Client: The target is MT0529, an uncharacterized Mycobacterium tuberculosis protein: MSRPQVELLTRAGCAICVRVAEQLAELSSELGFDMMTIDVDVAASTGNPGLRAEFGDRLPVVLLDGREHSYWEVDEHRLRADIARSTFGSPPDKRLP

My starting binder is a nanobody: DVQLVESGGGLVQPGGSLRLSCAASGFTFDNRLMGWFRQAPGKEREFIGAISWRTGHAFYAVSVKGRFTISRDNSKNTLYLQMNSLRPEDTAVYYCAAAVILEEAPENEVYWGQGTLVTVSS

This is the structural model for those sequences.
């Protein structure tokens, strides 16, 4: 099962975006999710204008598996729980080997 | 070989307390999440809480906050779930789980115990 995917939507010159990225990087090591940062202006100039169109008025935005999880900040308690739920999935069946 | 073995389940009266243990073996490093889940008959699995083995930070589902505590004994490689103020609604099979975090791997390695039954009834 692939690791949970966290994307941070950002813009150049955004000090809050830098702090949120640092917080997410520390959490990714602790919780075992992949993260990447996406500059919405760069994405628009390279063929993906939808991120800026949808999210550009409230950056930074945290996406978890492609869906908005929080904006302006990390919802750390909820993120921890959601990452754990995604990571573990369902308990195993009790069938005989 | 990684193994997780739960113990401590049983019958307890409402309002009582019970401590579950999960003995872990075969892990070679501390960068893992360990957690507790439960499944009541006819219901979906429910996340209870987890602890980062490296940092010792525990976190919980809202449904059990204040009544359940997760702790660890690093020297015994054992995870605990202390359950207080138990209610009939807490009746379920309780599972221990571990997710090993390998920095360069595309996936976390996930392991489950076999479960231990907790029944809360008069």
């Amino acid at each position: 099962m692939s690791r949970p995917q966290v994307e941070l939507l950002t813009r150049a010159g955004c000090a809050i975006c830098v702090r949120v990225a640092e917080q997410l990087a520390e959490l990714s090591s602790e919780l075992g999710f992949d993260m990447m940062t996406i500059d919405v202006d760069v994405a628009a100039s390279t063929g993906n204008p939808g991120l800026r169109a949808e999210f550009g008025d409230r950056l930074p935005v945290v996406l978890l598996d492609g869906r908005e999880h929080s904006y302006w900040e990390v919802d750390e308690h909820r993120l921890r729980a959601d990452i754990a739920r995604s990571t573990f999935g369902s308990p195993p069946d009790k069938r005989l080997p | 070989d990684v193994q997780l073995v739960e113990s401590g389940g049983g019958l307890v009266q409402p309002g009582g307390s019970l401590r579950l243990s999960c003995a872990a073996s075969g892990f070679t490093f501390d960068n893992r999440l360990m957690g507790w889940f439960r499944q009541a008959p006819g219901k979906e699995r429910e996340f209870i809480g987890a602890i980062s083995w490296r940092t010792g930070h525990a976190f919980y589902a809202v449904s059990v906050k204040g009544r359940f505590t997760i702790s660890r004994d690093n020297s015994k490689n054992t995870l605990y779930l202390q359950m207080n103020s138990l209610r009939p609604e807490d009746t379920a099979v309780y599972y221990c789980a571990a997710a090993v975090i390998l920095e360069e791997a595309p996936e976390n390695e996930v392991y489950w115990g076999q479960g231990t039954l907790v029944t809360v009834s008069s």

Where does it sit?

Consultant: Against the target's helices, around Ser29 to Leu31 and Arg80 to Phe88, with CDR3 reaching the target's N-terminus. Numbering is sequential along each chain. Every structure and outcome here is predicted, and none rests on measurement.

Client: Binder Thr55 hydrogen-bonds to target Glu30, while binder Asn108 touches target Arg3 and bonds to Gly32's backbone. Does the nanobody bind better with Thr55→His/Asn108→Ser?

Consultant: No, it is predicted to bind worse. His55 only touches Glu30, Ser108 pairs backbones with target Met1, and the pose shifts. Losing the original hydrogen bonds may be responsible, though neither change is isolated.

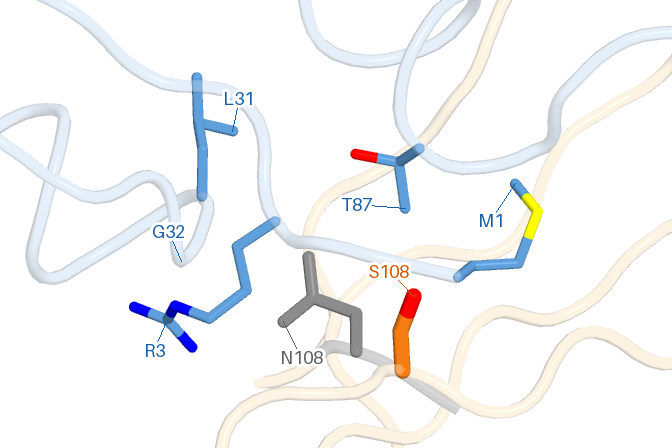
Asn108→Ser near target Met1, Arg3 and Gly32, with the old side chain gray, the new orange and target residues blue. Dashes in these pictures mark polar contacts in a single prediction; the text counts only contacts that most of the models share.

Client: In CDR2, Arg54 hydrogen-bonds to target Ser29 and rests against Glu30. Does Arg54→Leu reduce binding?

Consultant: Yes, it reduces predicted binding. Leucine finds no lasting contact, probably because a hydrocarbon side chain offers this polar, acidic patch neither hydrogen bonds nor positive charge.

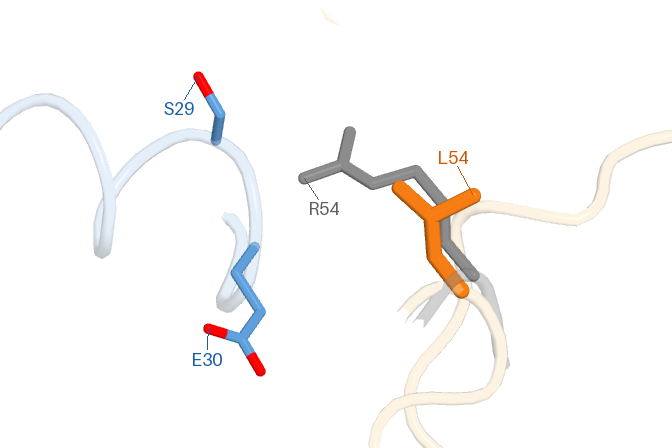
Arg54→Leu beside target Ser29 and Glu30.

Client: Would you expect Arg54→Thr, at that same Ser29 and Glu30 contact, to help engagement?

Consultant: No, it is expected to hinder engagement, though with some doubt. Threonine also makes no stable contact, suggesting that polarity without reach is insufficient.

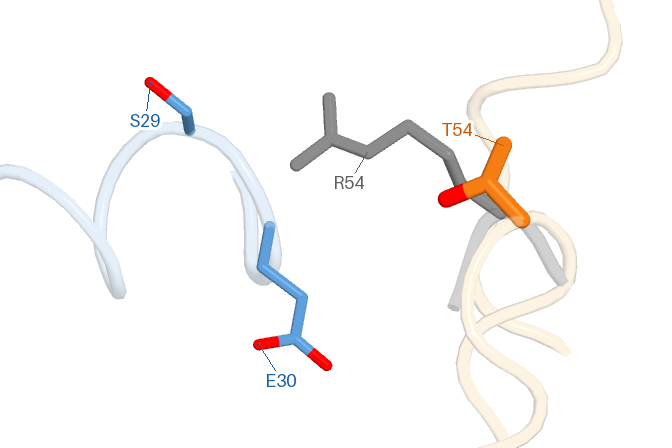
Arg54→Thr beside target Ser29 and Glu30.

Client: Arg54→Lys/Thr55→Arg replaces the hydrogen-bond partners of both target Ser29 and Glu30. Which way does binding move, if at all?

Consultant: Neither way, by prediction, so the starting design remains the template. Lys54 loses its hold, while Arg55 forms a salt bridge with Glu30 but approaches the target's positive Arg80. Gains and costs may cancel.

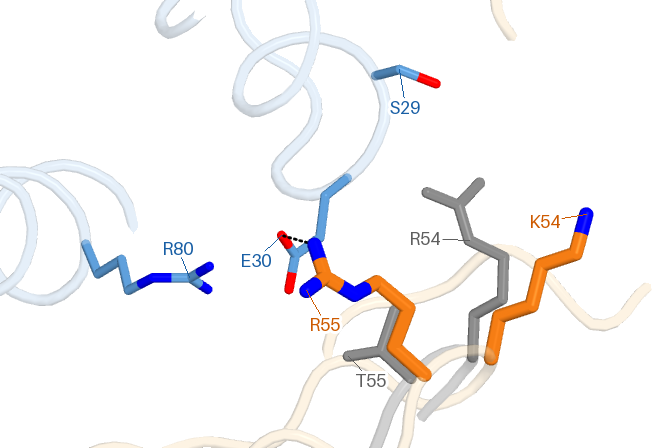
Arg54→Lys/Thr55→Arg with target Ser29, Glu30 and Arg80.

Client: In CDR3, Glu107 touches target Met1 and hydrogen-bonds to its backbone. True or false: Glu107→Trp weakens binding.

Consultant: False; computed binding barely shifts. Tryptophan lies against Met1 without the hydrogen bond, which may be dispensable or offset by new bonds elsewhere.

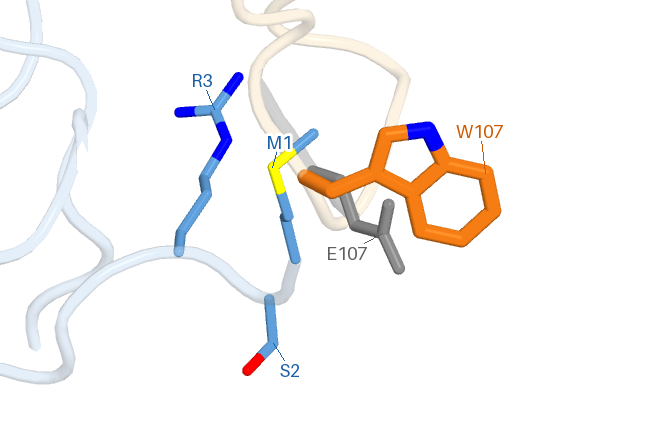
Glu107→Trp with target Met1, Ser2 and Arg3.

Client: CDR1's Gly35 grazes target Phe88, and CDR3's Pro106 pairs backbones with target Arg3. Is binding better with Gly35→Met/Pro106→Leu?

Consultant: No, the prediction is far worse, with no reliable pose to inspect. Methionine might crowd Phe88, or losing proline might loosen the loop.

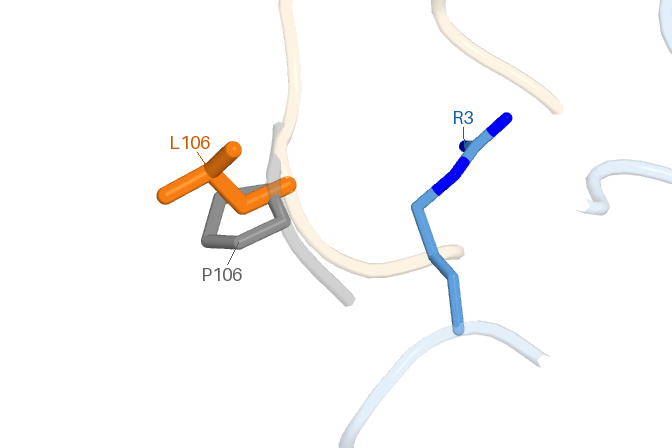
Pro106→Leu beside target Arg3.

Client: CDR3's Leu102 bonds through its backbone to target Arg3, and binder Glu107 holds target Met1. Does Leu102→Asp/Glu107→Thr reduce binding?

Consultant: No, predicted binding increases slightly, and this becomes the template. Asp102 keeps the backbone bond and Thr107 touches Met1. Elsewhere, binder His57 gains a hydrogen bond to target Arg80, and binder Glu103 meets target Ser29. Aspartate may suit the positive Arg3, but the changes cannot be credited separately.

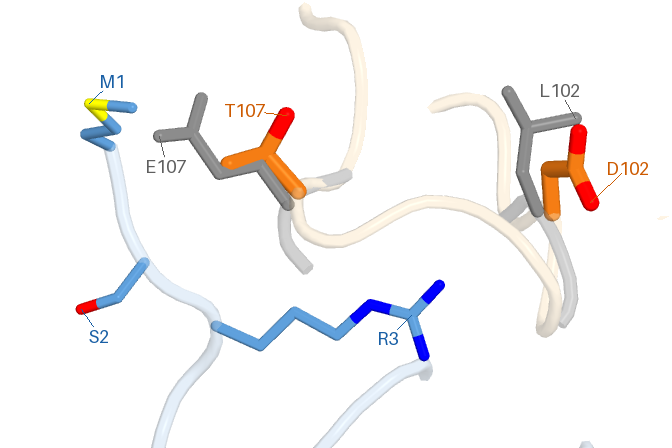
Leu102→Asp/Glu107→Thr with target Met1, Ser2 and Arg3.

Client: Ala105, in the same loop, also bonds to target Arg3 through its backbone. Would you expect Ala105→Leu to help?

Consultant: Yes, it is expected to help slightly, and Leu105 joins the template. The backbone bond persists and nothing new appears, so the contacts leave the gain unexplained.

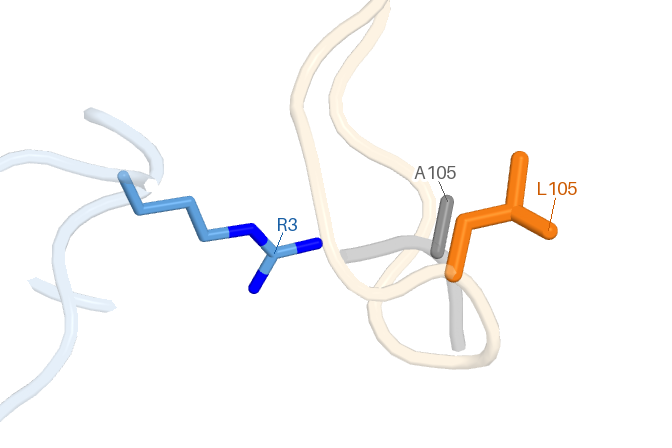
Ala105→Leu beside target Arg3.

Client: For Leu105→Trp, at that same backbone link to Arg3, what is the direction of any effect?

Consultant: Downward: modelled binding deteriorates. The link survives, but binder Asn108 leaves Arg3 and binder Asn31 loses its bond to target Ser29. Although other contacts form, the bulky ring may disturb how the loops sit.

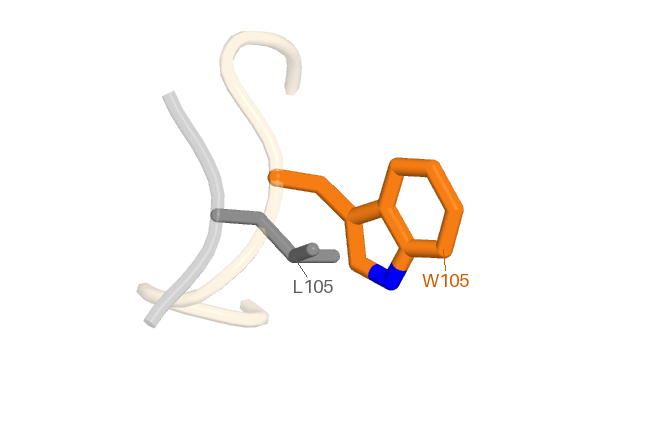
Leu105→Trp, with no target residue near enough to draw.

Client: Binder Arg54 and Thr55 still bond to target Ser29 and Glu30, respectively. True or false: Arg54→Lys/Thr55→Lys makes a weaker binder.

Consultant: False; predicted binding hardly moves, and the template stays. Lys54 has no consistent partner and Lys55 rests against Glu30. Binder His57 switches its hydrogen bond from target Arg80 to Glu30, perhaps compensating.

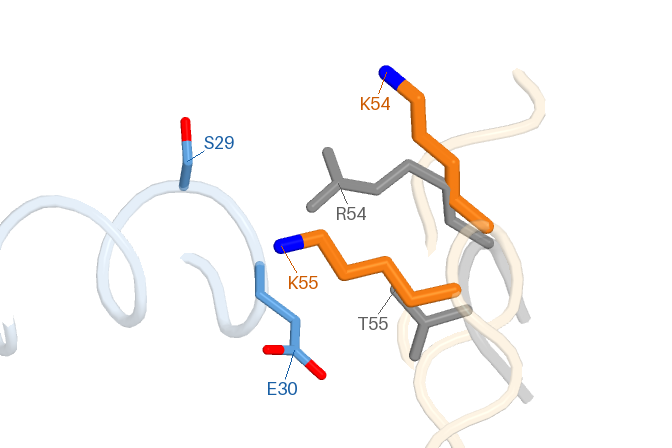
Arg54→Lys/Thr55→Lys beside target Ser29 and Glu30.

Client: CDR2's Phe59 covers target Leu31, Arg80, Ala81 and Ala84, while binder Gly35 just brushes target Phe88. Does the nanobody bind better with Gly35→Met/Phe59→Asp?

Consultant: No, it is predicted to bind far worse, and its placement is uncertain. Both variants containing Met35 fare this way, suggesting that Phe88 needs the room glycine leaves. However, putting a charge against a largely nonpolar patch could also hurt.

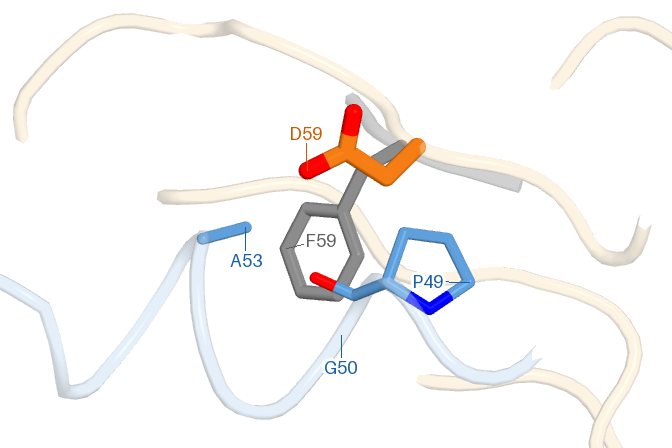
Phe59→Asp, with the old binder overlaid on the new pose, near target Pro49, Gly50 and Ala53.

Client: Does Arg54→His, replacing a hydrogen-bond partner of target Ser29, reduce binding?

Consultant: Yes, computed binding falls. Histidine only skims target Glu30, and binder Thr55 loses its bond there. Like leucine and threonine, it probably lacks the reach and dependable charge of arginine.

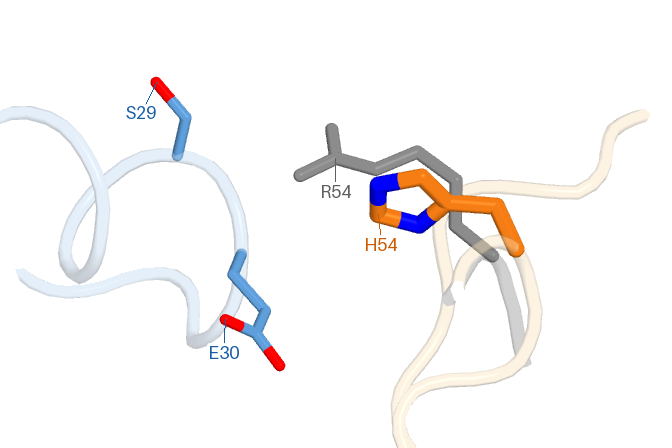
Arg54→His beside target Ser29 and Glu30.

Client: In CDR2, His57 bonds to target Arg80, and Phe59 spans target Leu31, Arg80, Ala81 and Ala84. Would you expect His57→Leu/Phe59→Ala to help?

Consultant: Yes, it is predicted to help, and both changes enter the template. Leu57 lies against Arg80, while Ala59 meets target His77, Arg80 and Ala81. Compact nonpolar groups may fit this helix better than the rings, though neither change is tested alone.

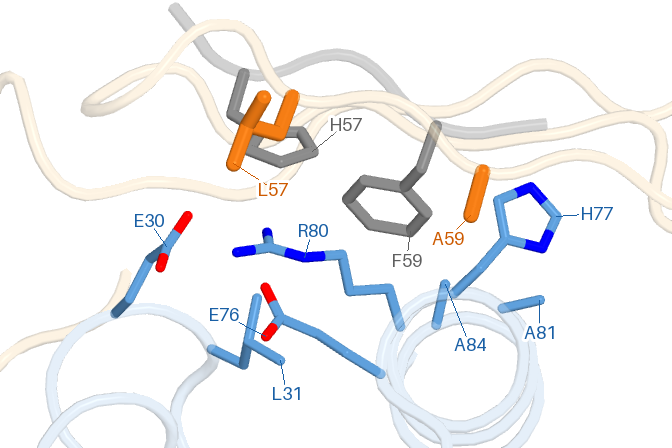
His57→Leu/Phe59→Ala with target Leu31, His77, Arg80, Ala81 and Ala84.

Client: Binder Thr107 touches target Met1, and binder Asn108 hydrogen-bonds to target Arg3 and Gly32's backbone. Which way, if any, does Thr107→Leu/Asn108→His move binding?

Consultant: Downward: predicted binding worsens. Leu107 moves to target Ser2. His108 keeps the Gly32 bond and reaches target Thr87, but no longer hydrogen-bonds to Arg3. Since position 107 tolerates other replacements, losing asparagine is the likelier cause.

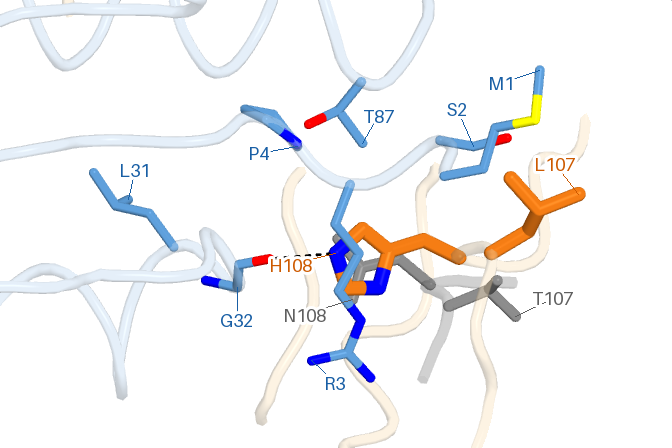
Thr107→Leu/Asn108→His with target Met1, Ser2, Arg3, Gly32 and Thr87.

Client: Binder Leu57 leans on target Arg80, and binder Pro106 now scarcely meets target Arg3. True or false: Leu57→His/Pro106→Thr weakens binding.

Consultant: False; modelled binding is about the same, so the template stands. His57 regains its Arg80 hydrogen bond, and Thr106 lightly brushes target Ser2 and Arg3. Both positions seem tolerant, hinting that Ala59 matters more than Leu57.

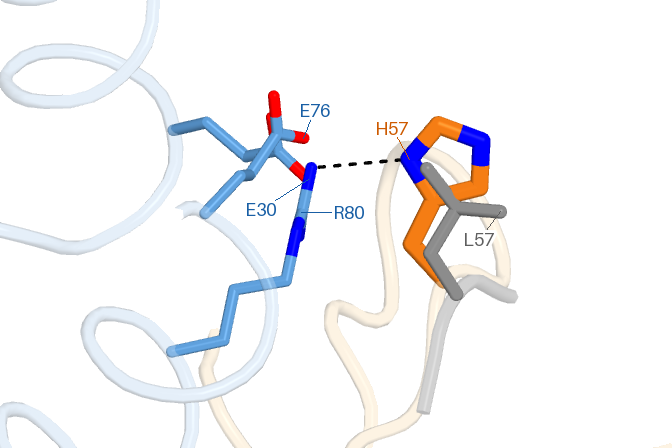
Leu57→His with target Glu30, Glu76 and Arg80.

Client: Binder Ala59 sits against target His77, Arg80 and Ala81. Is binding better with Ala59→Asp?

Consultant: No, it is predicted to be worse. Aspartate hydrogen-bonds to His77 and still touches Arg80, but loses Ala81. Stripping water from its charge may cost more than the new bond repays.

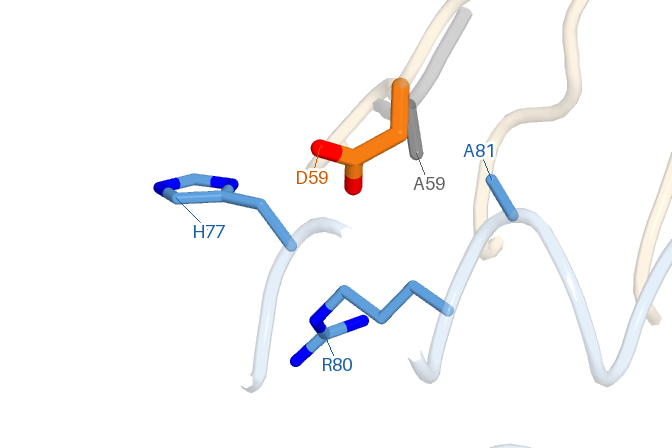
Ala59→Asp with target His77, Arg80 and Ala81.

Client: Which design is best overall?

Consultant: The template carrying His57→Leu/Phe59→Ala/Leu102→Asp/Ala105→Leu/Glu107→Thr, which has a confidently modelled interface and is predicted to bind far better than the start: DVQLVESGGGLVQPGGSLRLSCAASGFTFDNRLMGWFRQAPGKEREFIGAISWRTGLAAYAVSVKGRFTISRDNSKNTLYLQMNSLRPEDTAVYYCAAAVIDEELPTNEVYWGQGTLVTVSS

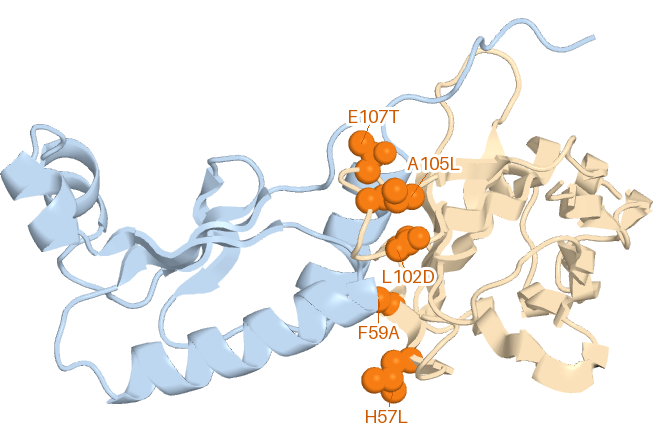
The final complex, with the target pale blue, the binder pale orange and side chains that differ from the start as orange spheres.

Client: What does this target want from a binder?

Consultant: The predictions favor a nonpolar cradle for target Phe88, formed by binder Leu33, Phe37, Ala97, Ala99, Val110 and Trp112, although no variant alters those residues. Along the target's Arg80 helix, they favor small, uncharged Ala59 with leucine or histidine at 57, alongside framework Phe47.

At target Ser29 and Glu30, they favor long, positive Arg54 with hydrogen-bonding Thr55, though a pair of positive residues does about as well. Near target Arg3 and Gly32, they favor CDR3 backbone bonds, the amide of Asn108, medium-sized Leu105, and Asp102 together with Thr107.

They disfavor shorter neutral side chains at binder position 54, aspartate at 59 and tryptophan at 105. On the evidence of paired changes only, they also argue against replacing Asn108 or putting methionine in place of Gly35.